Nanobody substitutions against a phage killer protein

The target was the phage killer protein from Lactobacillaceae: MNYLTEEEIMEINRQIIQYAGEGMIQVLDPNGLNSIVEAPQQTFFGREAYPTVWLKAAYYLQKLTKKHVFADGNKRTALEATKVFLLLNNINVKFHGIEAGQMVLDVTNSPDSEEVMLKVARYLKNHQIKNKSE

The starting nanobody, numbered sequentially like the target, was: EVQLVESGGGLVQPGGSLTLSCAASGFTFSSYDMAWYRQAPGKKRELVAGISTDGRIEYADSVKGRFTISRDNAKNSVYLQMNSLRAEDTAVYYCAAPEFGYLGRLILRFYWGQGTLVTVSS

The two are predicted to dock like this:
Amino acid sequence: MNYLTEEEIMEINRQIIQYAGEGMIQVLDPNGLNSIVEAPQQTFFGREAYPTVWLKAAYYLQKLTKKHVFADGNKRTALEATKVFLLLNNINVKFHGIEAGQMVLDVTNSPDSEEVMLKVARYLKNHQIKNKSE
Amino acid sequence: EVQLVESGGGLVQPGGSLTLSCAASGFTFSSYDMAWYRQAPGKKRELVAGISTDGRIEYADSVKGRFTISRDNAKNSVYLQMNSLRAEDTAVYYCAAPEFGYLGRLILRFYWGQGTLVTVSS
Repeated sequence: MNYLTEEEIMEINRQIIQYAGEGMIQVLDPNGLNSIVEAPQQTFFGREAYPTVWLKAAYYLQKLTKKHVFADGNKRTALEATKVFLLLNNINVKFHGIEAGQMVLDVTNSPDSEEVMLKVARYLKNHQIKNKSE
Repeated sequence: EVQLVESGGGLVQPGGSLTLSCAASGFTFSSYDMAWYRQAPGKKRELVAGISTDGRIEYADSVKGRFTISRDNAKNSVYLQMNSLRAEDTAVYYCAAPEFGYLGRLILRFYWGQGTLVTVSS
């Protein structure tokens, strides 16, 4: 399993803000970013905190969307970081455009809950493009 | 509002001992499993020891027989007694409380302290 690093997420945010041509490139919550990066890898009493690649991906999307670790671009960073995580693990998903944007907005407007995370995980799994071997 | 505050870190010689403490507030302490994790520079954060609400305990293989986790619900505190310390135990040690989701299918979040540095060096 290949996990995102803080540096990779920060670079994604930097590129998004630079492309937009406005906004601030700044990490407001460094400890929060570190915790987001470390949690998907964790186990507790022999169980993975997020037992599937889909739950790990949903975790990145939900926490980066809702925790406001960056000054600007949190939603776009969450979307792109989630895609990068899946690609690092040889998984392509149809996760772009208006539909992906709406899903990120739905996460933004929903509670930071297990039910939302399970829903996002199902969404990502159902949009997998199966053109590579495992 | 949830706060976990570690203390007791420092510089110690190989073979020495340290006791880490974590004071918790902002939640019903006796209702949460507690853990110690550690992270050395450039490495992943790893579980060191966990203690459940009902007193079940787990240790990472690398610390079994050397470290002891305990909790005191009256003081809202969890402890890590570290004996026979080695250079490879050098890390920032984090007190943690996992918060399970309502449906029980995953850990919704970990509450982390700020960490306390333990350096094992001559």

All structures and binding changes here were computed, not measured.

Trial 1, S52T+G104Y, ranked higher than the start and became the reference. In CDR2, threonine lay against the target's F45, as serine had. In CDR3, tyrosine kept glycine's backbone hydrogen bond to target E114 and added packing against E114 and L118, while contacts elsewhere were both gained and lost. Covering that helix may have helped, but neither substitution was tested alone.

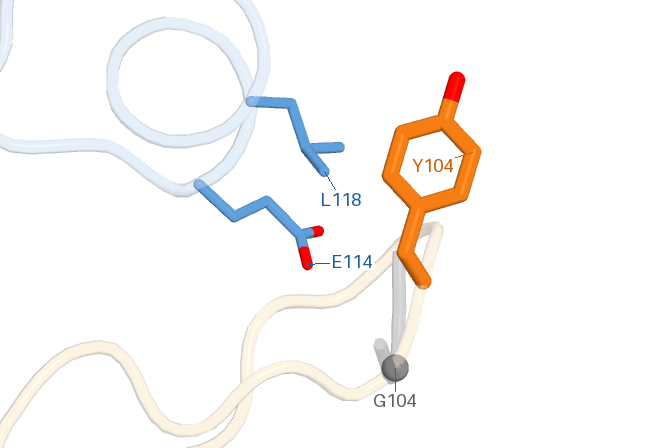
G104Y is shown with the old residue in gray, the new one in orange, and target E114 and L118 in blue. Dashes in these pictures mark polar contacts in a single prediction; only those that persist from model to model count as bonds in the text.

Trial 2, E58I+L106I, was a large predicted loss. In the reference, CDR2's E58 rested against target F45 and hydrogen-bonded to its backbone, while CDR3's L106 contacted target L55, E114 and L118. The variant could not be placed reliably. An isoleucine side chain cannot make glutamate's hydrogen bond and branches earlier than leucine, so either substitution could have been responsible.

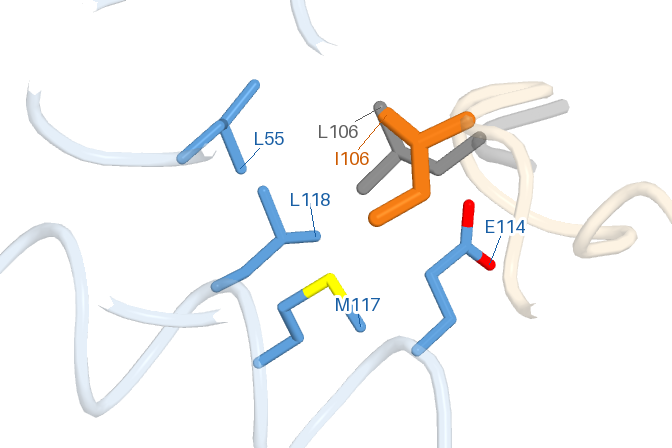
L106I is shown with target L55, E114, M117 and L118.

Trial 3, A35G+G50Y+I107V, ranked far lower. CDR1's A35 had sat against target F44, CDR2's G50 had grazed F45, and CDR3's I107 had covered A49 and Y50. No dependable complex emerged. Trimming two contacting side chains may have left gaps, or the tyrosine may have found no room.

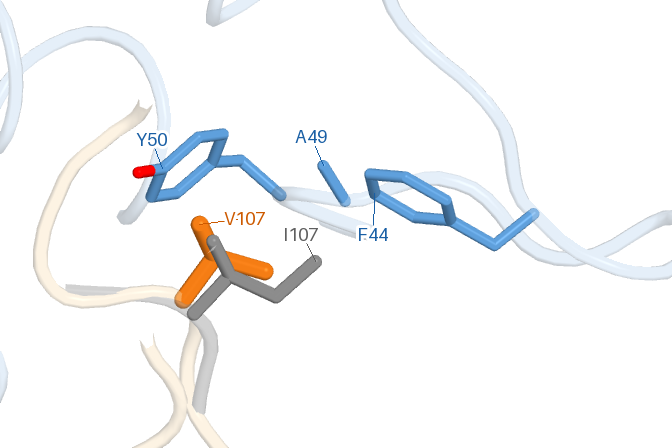
I107V appears beside target F44, A49 and Y50.

Trial 4, P98I+G101I in CDR3, was predicted to be neutral and was not kept. I98 retained proline's contact with target F44, and I101 pressed against target E114, which glycine had only brushed. The binder shifted, gaining framework hydrogen bonds to target E38 but losing F100's contact with F44 and the backbone bonds from Y102 and L103 to E114. These changes plausibly cancelled out.

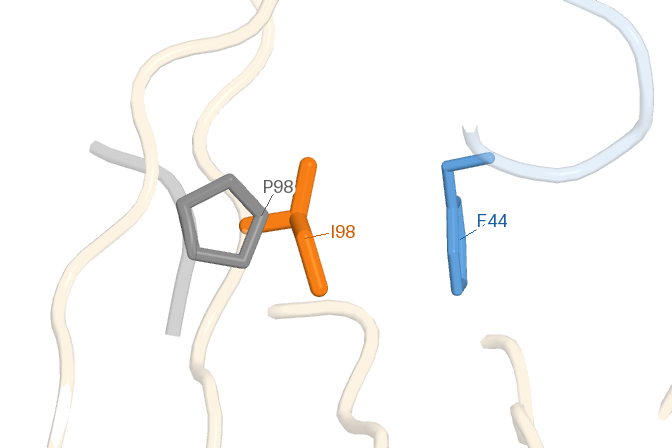
P98I is shown next to target F44.

Trial 5, R56L+F110Q, gave a much poorer predicted binder, with no trustworthy placement. CDR2's R56 had only skimmed target F45, whereas CDR3's F110 had nestled among target A39, Q42 and A49. Putting a polar amide between those alanines seemed the likelier cause, although it was not isolated.

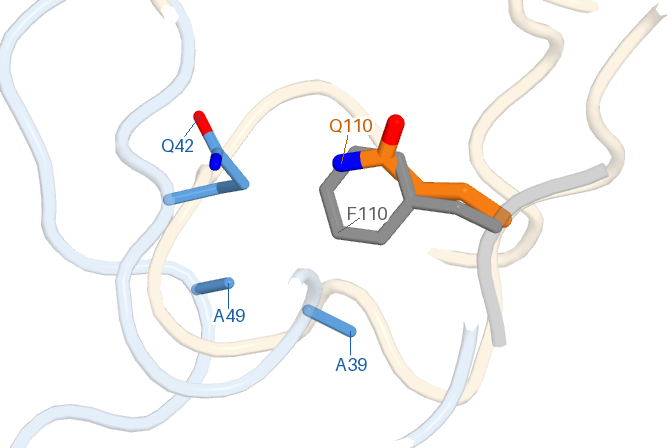
F110Q, overlaid on the earlier design's pose, is shown with target A39, Q42 and A49.

In trial 6, E58M+F100Y, the modelled interaction got much weaker. The new contacts were uncertain, but methionine could not have reproduced E58's hydrogen bond to the target's F45 backbone. Tyrosine also added a hydroxyl to a CDR3 ring that had leaned on target F44, which may have been costly to bury.

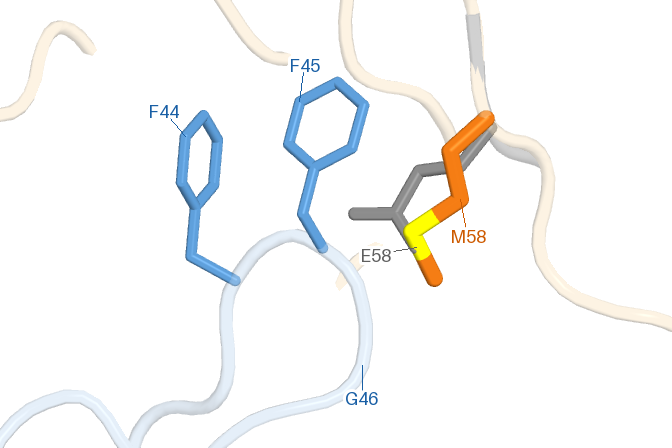
E58M appears with target F44, F45 and G46.

Trial 7, Y102M+F110Y, was predicted to be strongly deleterious and left the binding geometry unresolved. CDR3's Y102 had bonded to target E114 through its backbone, which methionine could in principle also do. Suspicion therefore fell more on F110Y, since the site around target A39, Q42 and A49 might not accommodate a hydroxyl.

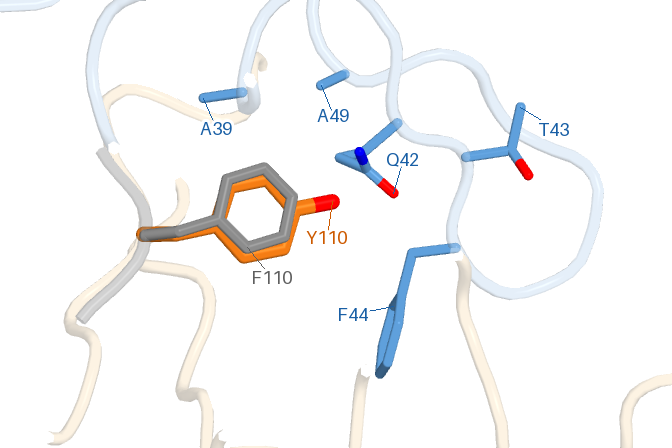
F110Y is shown among target A39, Q42, T43, F44 and A49.

Trial 8, A35K+R56H, ranked far below the reference and yielded no credible complex. Histidine replaced an arginine that scarcely reached target F45, while lysine put a long, charged chain where a methyl group had met target F44. Crowding or buried charge at binder position 35 was a reasonable guess.

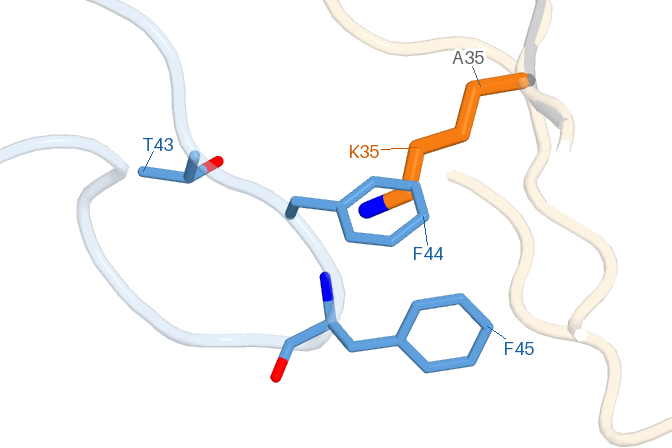
A35K, overlaid on the earlier design's pose, appears with target T43, F44 and F45.

Trial 9, R56F+Y104N, was a predicted loss. F56 stayed as marginal to target F45 as arginine had been. N104 gave up tyrosine's packing against target E114 and L118 and its backbone bond to E114, though the binder's L103 gained contact there. Reduced coverage of the helix may have mattered in this pose. The trial 1 design remained the reference.

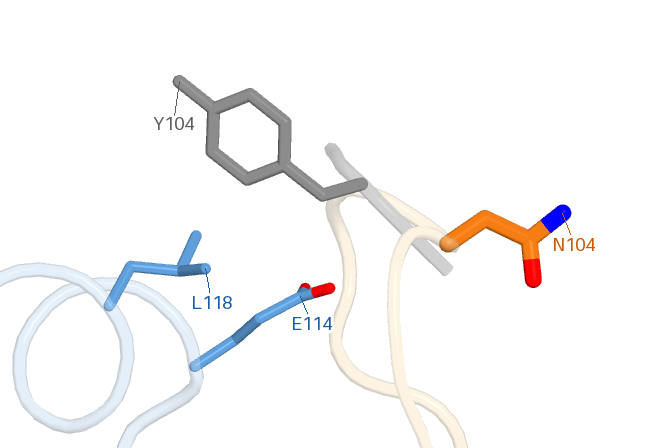
Y104N is shown beside target E114 and L118.

Trial 10, P98I+F100E+G101I, was a predicted gain and became the reference. It differed from the neutral trial 4 only by F100E, so that substitution earned the credit in this background. E100 traded phenylalanine's contact with target F44 for a salt bridge to target R47, probably the source of the gain, while I98 still covered F44 and I101 met E114. The binder shifted, and its residues 102 to 104 lost their backbone bonds to E114 as its framework gained contacts with target E38 and F44.

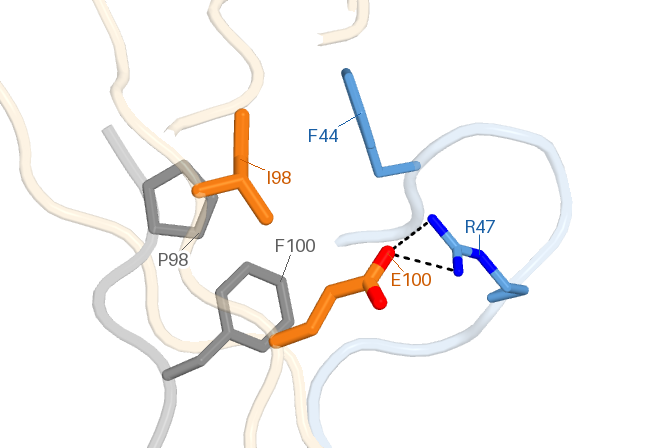
P98I and F100E are shown with target F44 and R47.

Trial 11, T53P+L108M, ranked lower. CDR2 position 53 had no consistent target contact before or after. In CDR3, M108 kept leucine's contacts with target R47 and A49, including the backbone pairing with A49, and also reached F44 and E48. The contacts did not explain the loss, though proline may have strained CDR2.

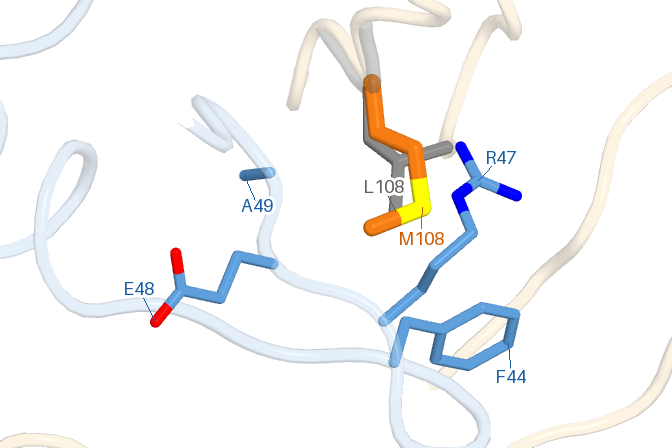
L108M appears with target F44, R47, E48 and A49.

Trial 12, I107L+R109L, made the modelled interaction far weaker, and no reliable arrangement was found. In the reference CDR3, I107 fitted against target Y50, L55 and E114, and R109 formed a salt bridge with E114. The leucines reshaped the first side chain and removed the charge of the second, and either could have hurt.

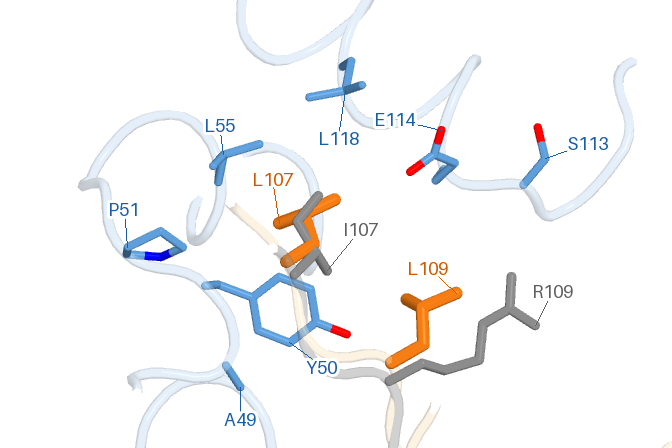
I107L and R109L are shown with target residues including Y50, L55 and E114.

Trial 13, R56E+Y104G, produced a better predicted binder and became the reference. E56 lay against target F45, as arginine did by then. Restoring glycine removed tyrosine's remaining contact, with target L118, while the binder's R109 gained a salt bridge and a hydrogen bond with target D112, despite approaching the positive K63. Glycine may have let the shifted loop settle, but its effect could not be separated from that of R56E.

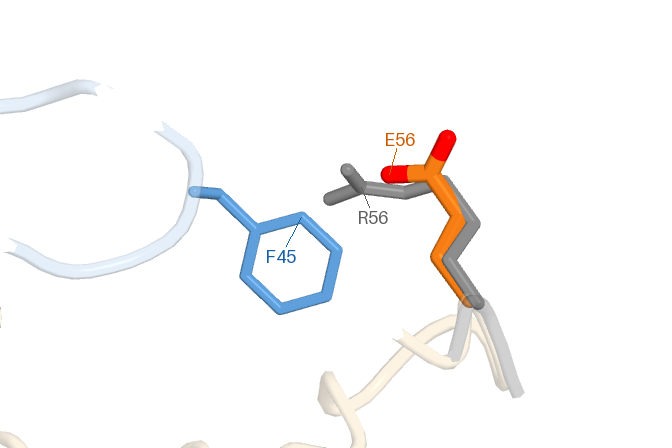
R56E is shown next to target F45.

Trial 14, E56D+I57L+F110I, ranked about level and was not carried forward. In CDR2, D56 maintained the contact with target F45, and position 57 remained at its fringe. I110 held on to target Q42 but not A49, and the binder lost L47's contact with F44 and R109's salt bridge to D112. A smaller nonpolar residue at 110 thus appeared tolerable, at least in this combination.

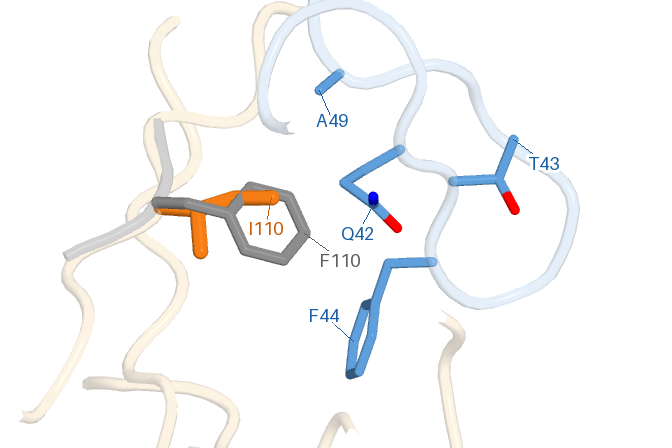
F110I appears among target Q42, T43, F44 and A49.

Trial 15, A35F+L103V, brought a large predicted loss, with no convincing placement. Phenylalanine may have been too bulky for alanine's spot against target F44. Valine also shortened a CDR3 side chain that had spanned target E114, E115 and L118, offering a second possible cause.

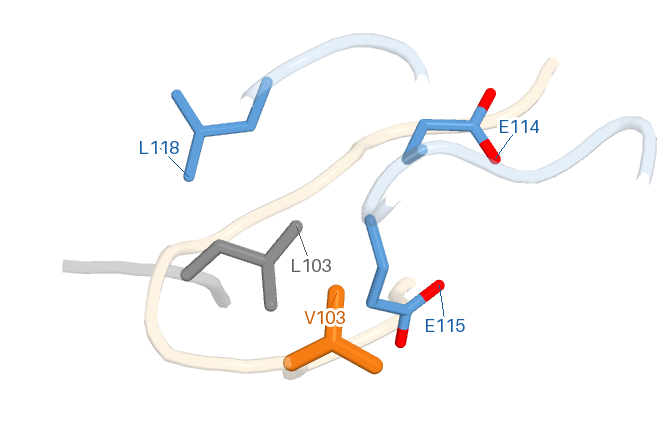
L103V, overlaid on the earlier design's pose, is shown with target E114, E115 and L118.

Trial 16, M34F+I98L+I107V, was predicted to be strongly deleterious. CDR1 position 34 still only grazed target F44, and L98 kept its contact with that ring, though framework L47 lost its own. V107 retained target Y50 but no longer reached L55 or E114. The shorter side chain may have underfilled this site, or the bulkier F34 may have disturbed the nanobody's core.

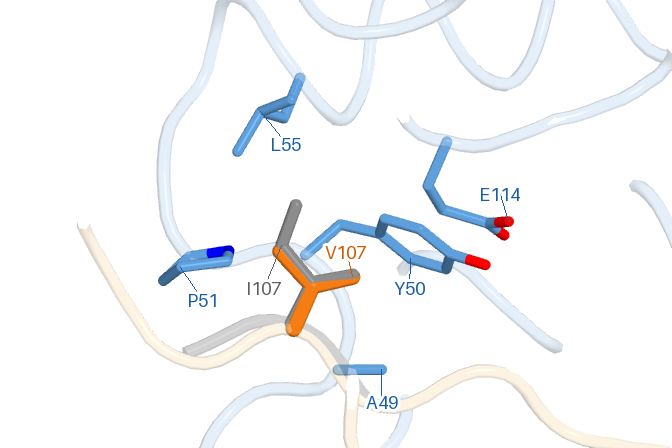
I107V is shown with target A49, Y50, P51, L55 and E114.

Trial 17, L106Q+I107M+F110M, gave a poorer predicted binder. Where L106 had rested on target R47, glutamine merely brushed R47 and P51. M107 preserved isoleucine's contacts, but M110 kept target Q42 without A49, and the binder's R109 lost its salt bridge to D112. Those last two losses had been tolerated in trial 14, hinting that the polar residue at 106 contributed.

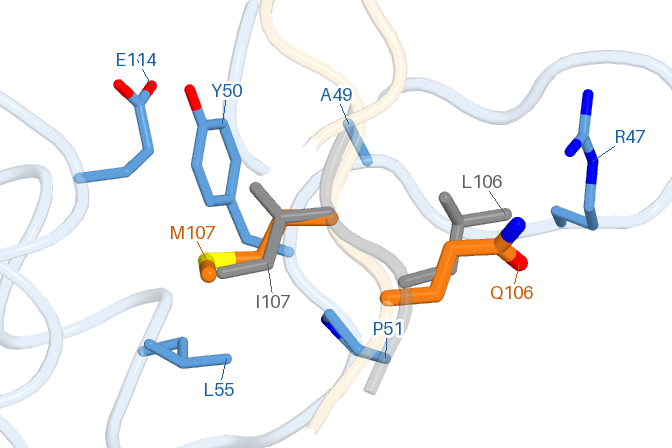
I107M and L106Q appear with target residues including R47, Y50, L55 and E114.

The best design overall came from trial 13. It carried S52T+R56E+P98I+F100E+G101I, ranked far higher than the start and had a confidently predicted interface: EVQLVESGGGLVQPGGSLTLSCAASGFTFSSYDMAWYRQAPGKKRELVAGITTDGEIEYADSVKGRFTISRDNAKNSVYLQMNSLRAEDTAVYYCAAIEEIYLGRLILRFYWGQGTLVTVSS

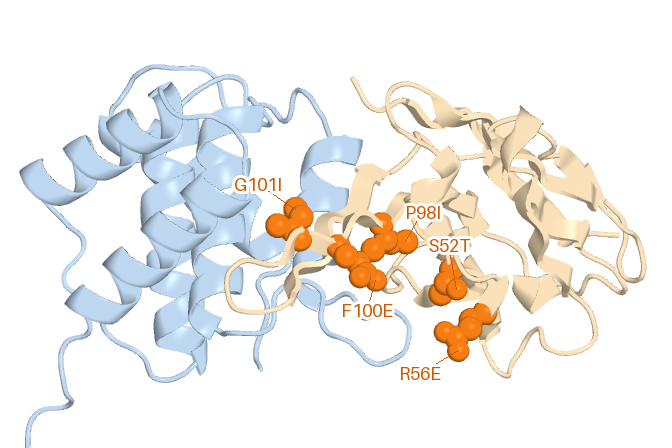
The whole final complex is shown with the target in pale blue, the binder in pale orange, and side chains that differ from the start as orange spheres.

Taken together, the predictions favored a binder that surrounded the target's aromatic loop residues, with D33, A35, L47 and I98 against F44, and T52, E56 and E58 against F45. Alanine appeared to be the preferred size at 35, and position 58 seemed to need a hydrogen-bond acceptor. Framework Y37, Q39, K44 and R45 supplied hydrogen bonds along target N34 to T43, although they were never varied.

In CDR3, the predictions favored an acid at 100 facing target R47, the best-isolated gain, and arginine at 109 facing target D112 and E114. They also favored nonpolar side chains around those charges: I101 and L103 on the target's E114 helix, L106 and L108 along its R47, I107 against its Y50 and L55, and phenylalanine or perhaps isoleucine at 110 beside its Q42. The disfavored designs included those that resized A35, made E58 or R109 hydrophobic, shortened I107, or put a polar group at 106 or 110, though each of those substitutions was tested only alongside others.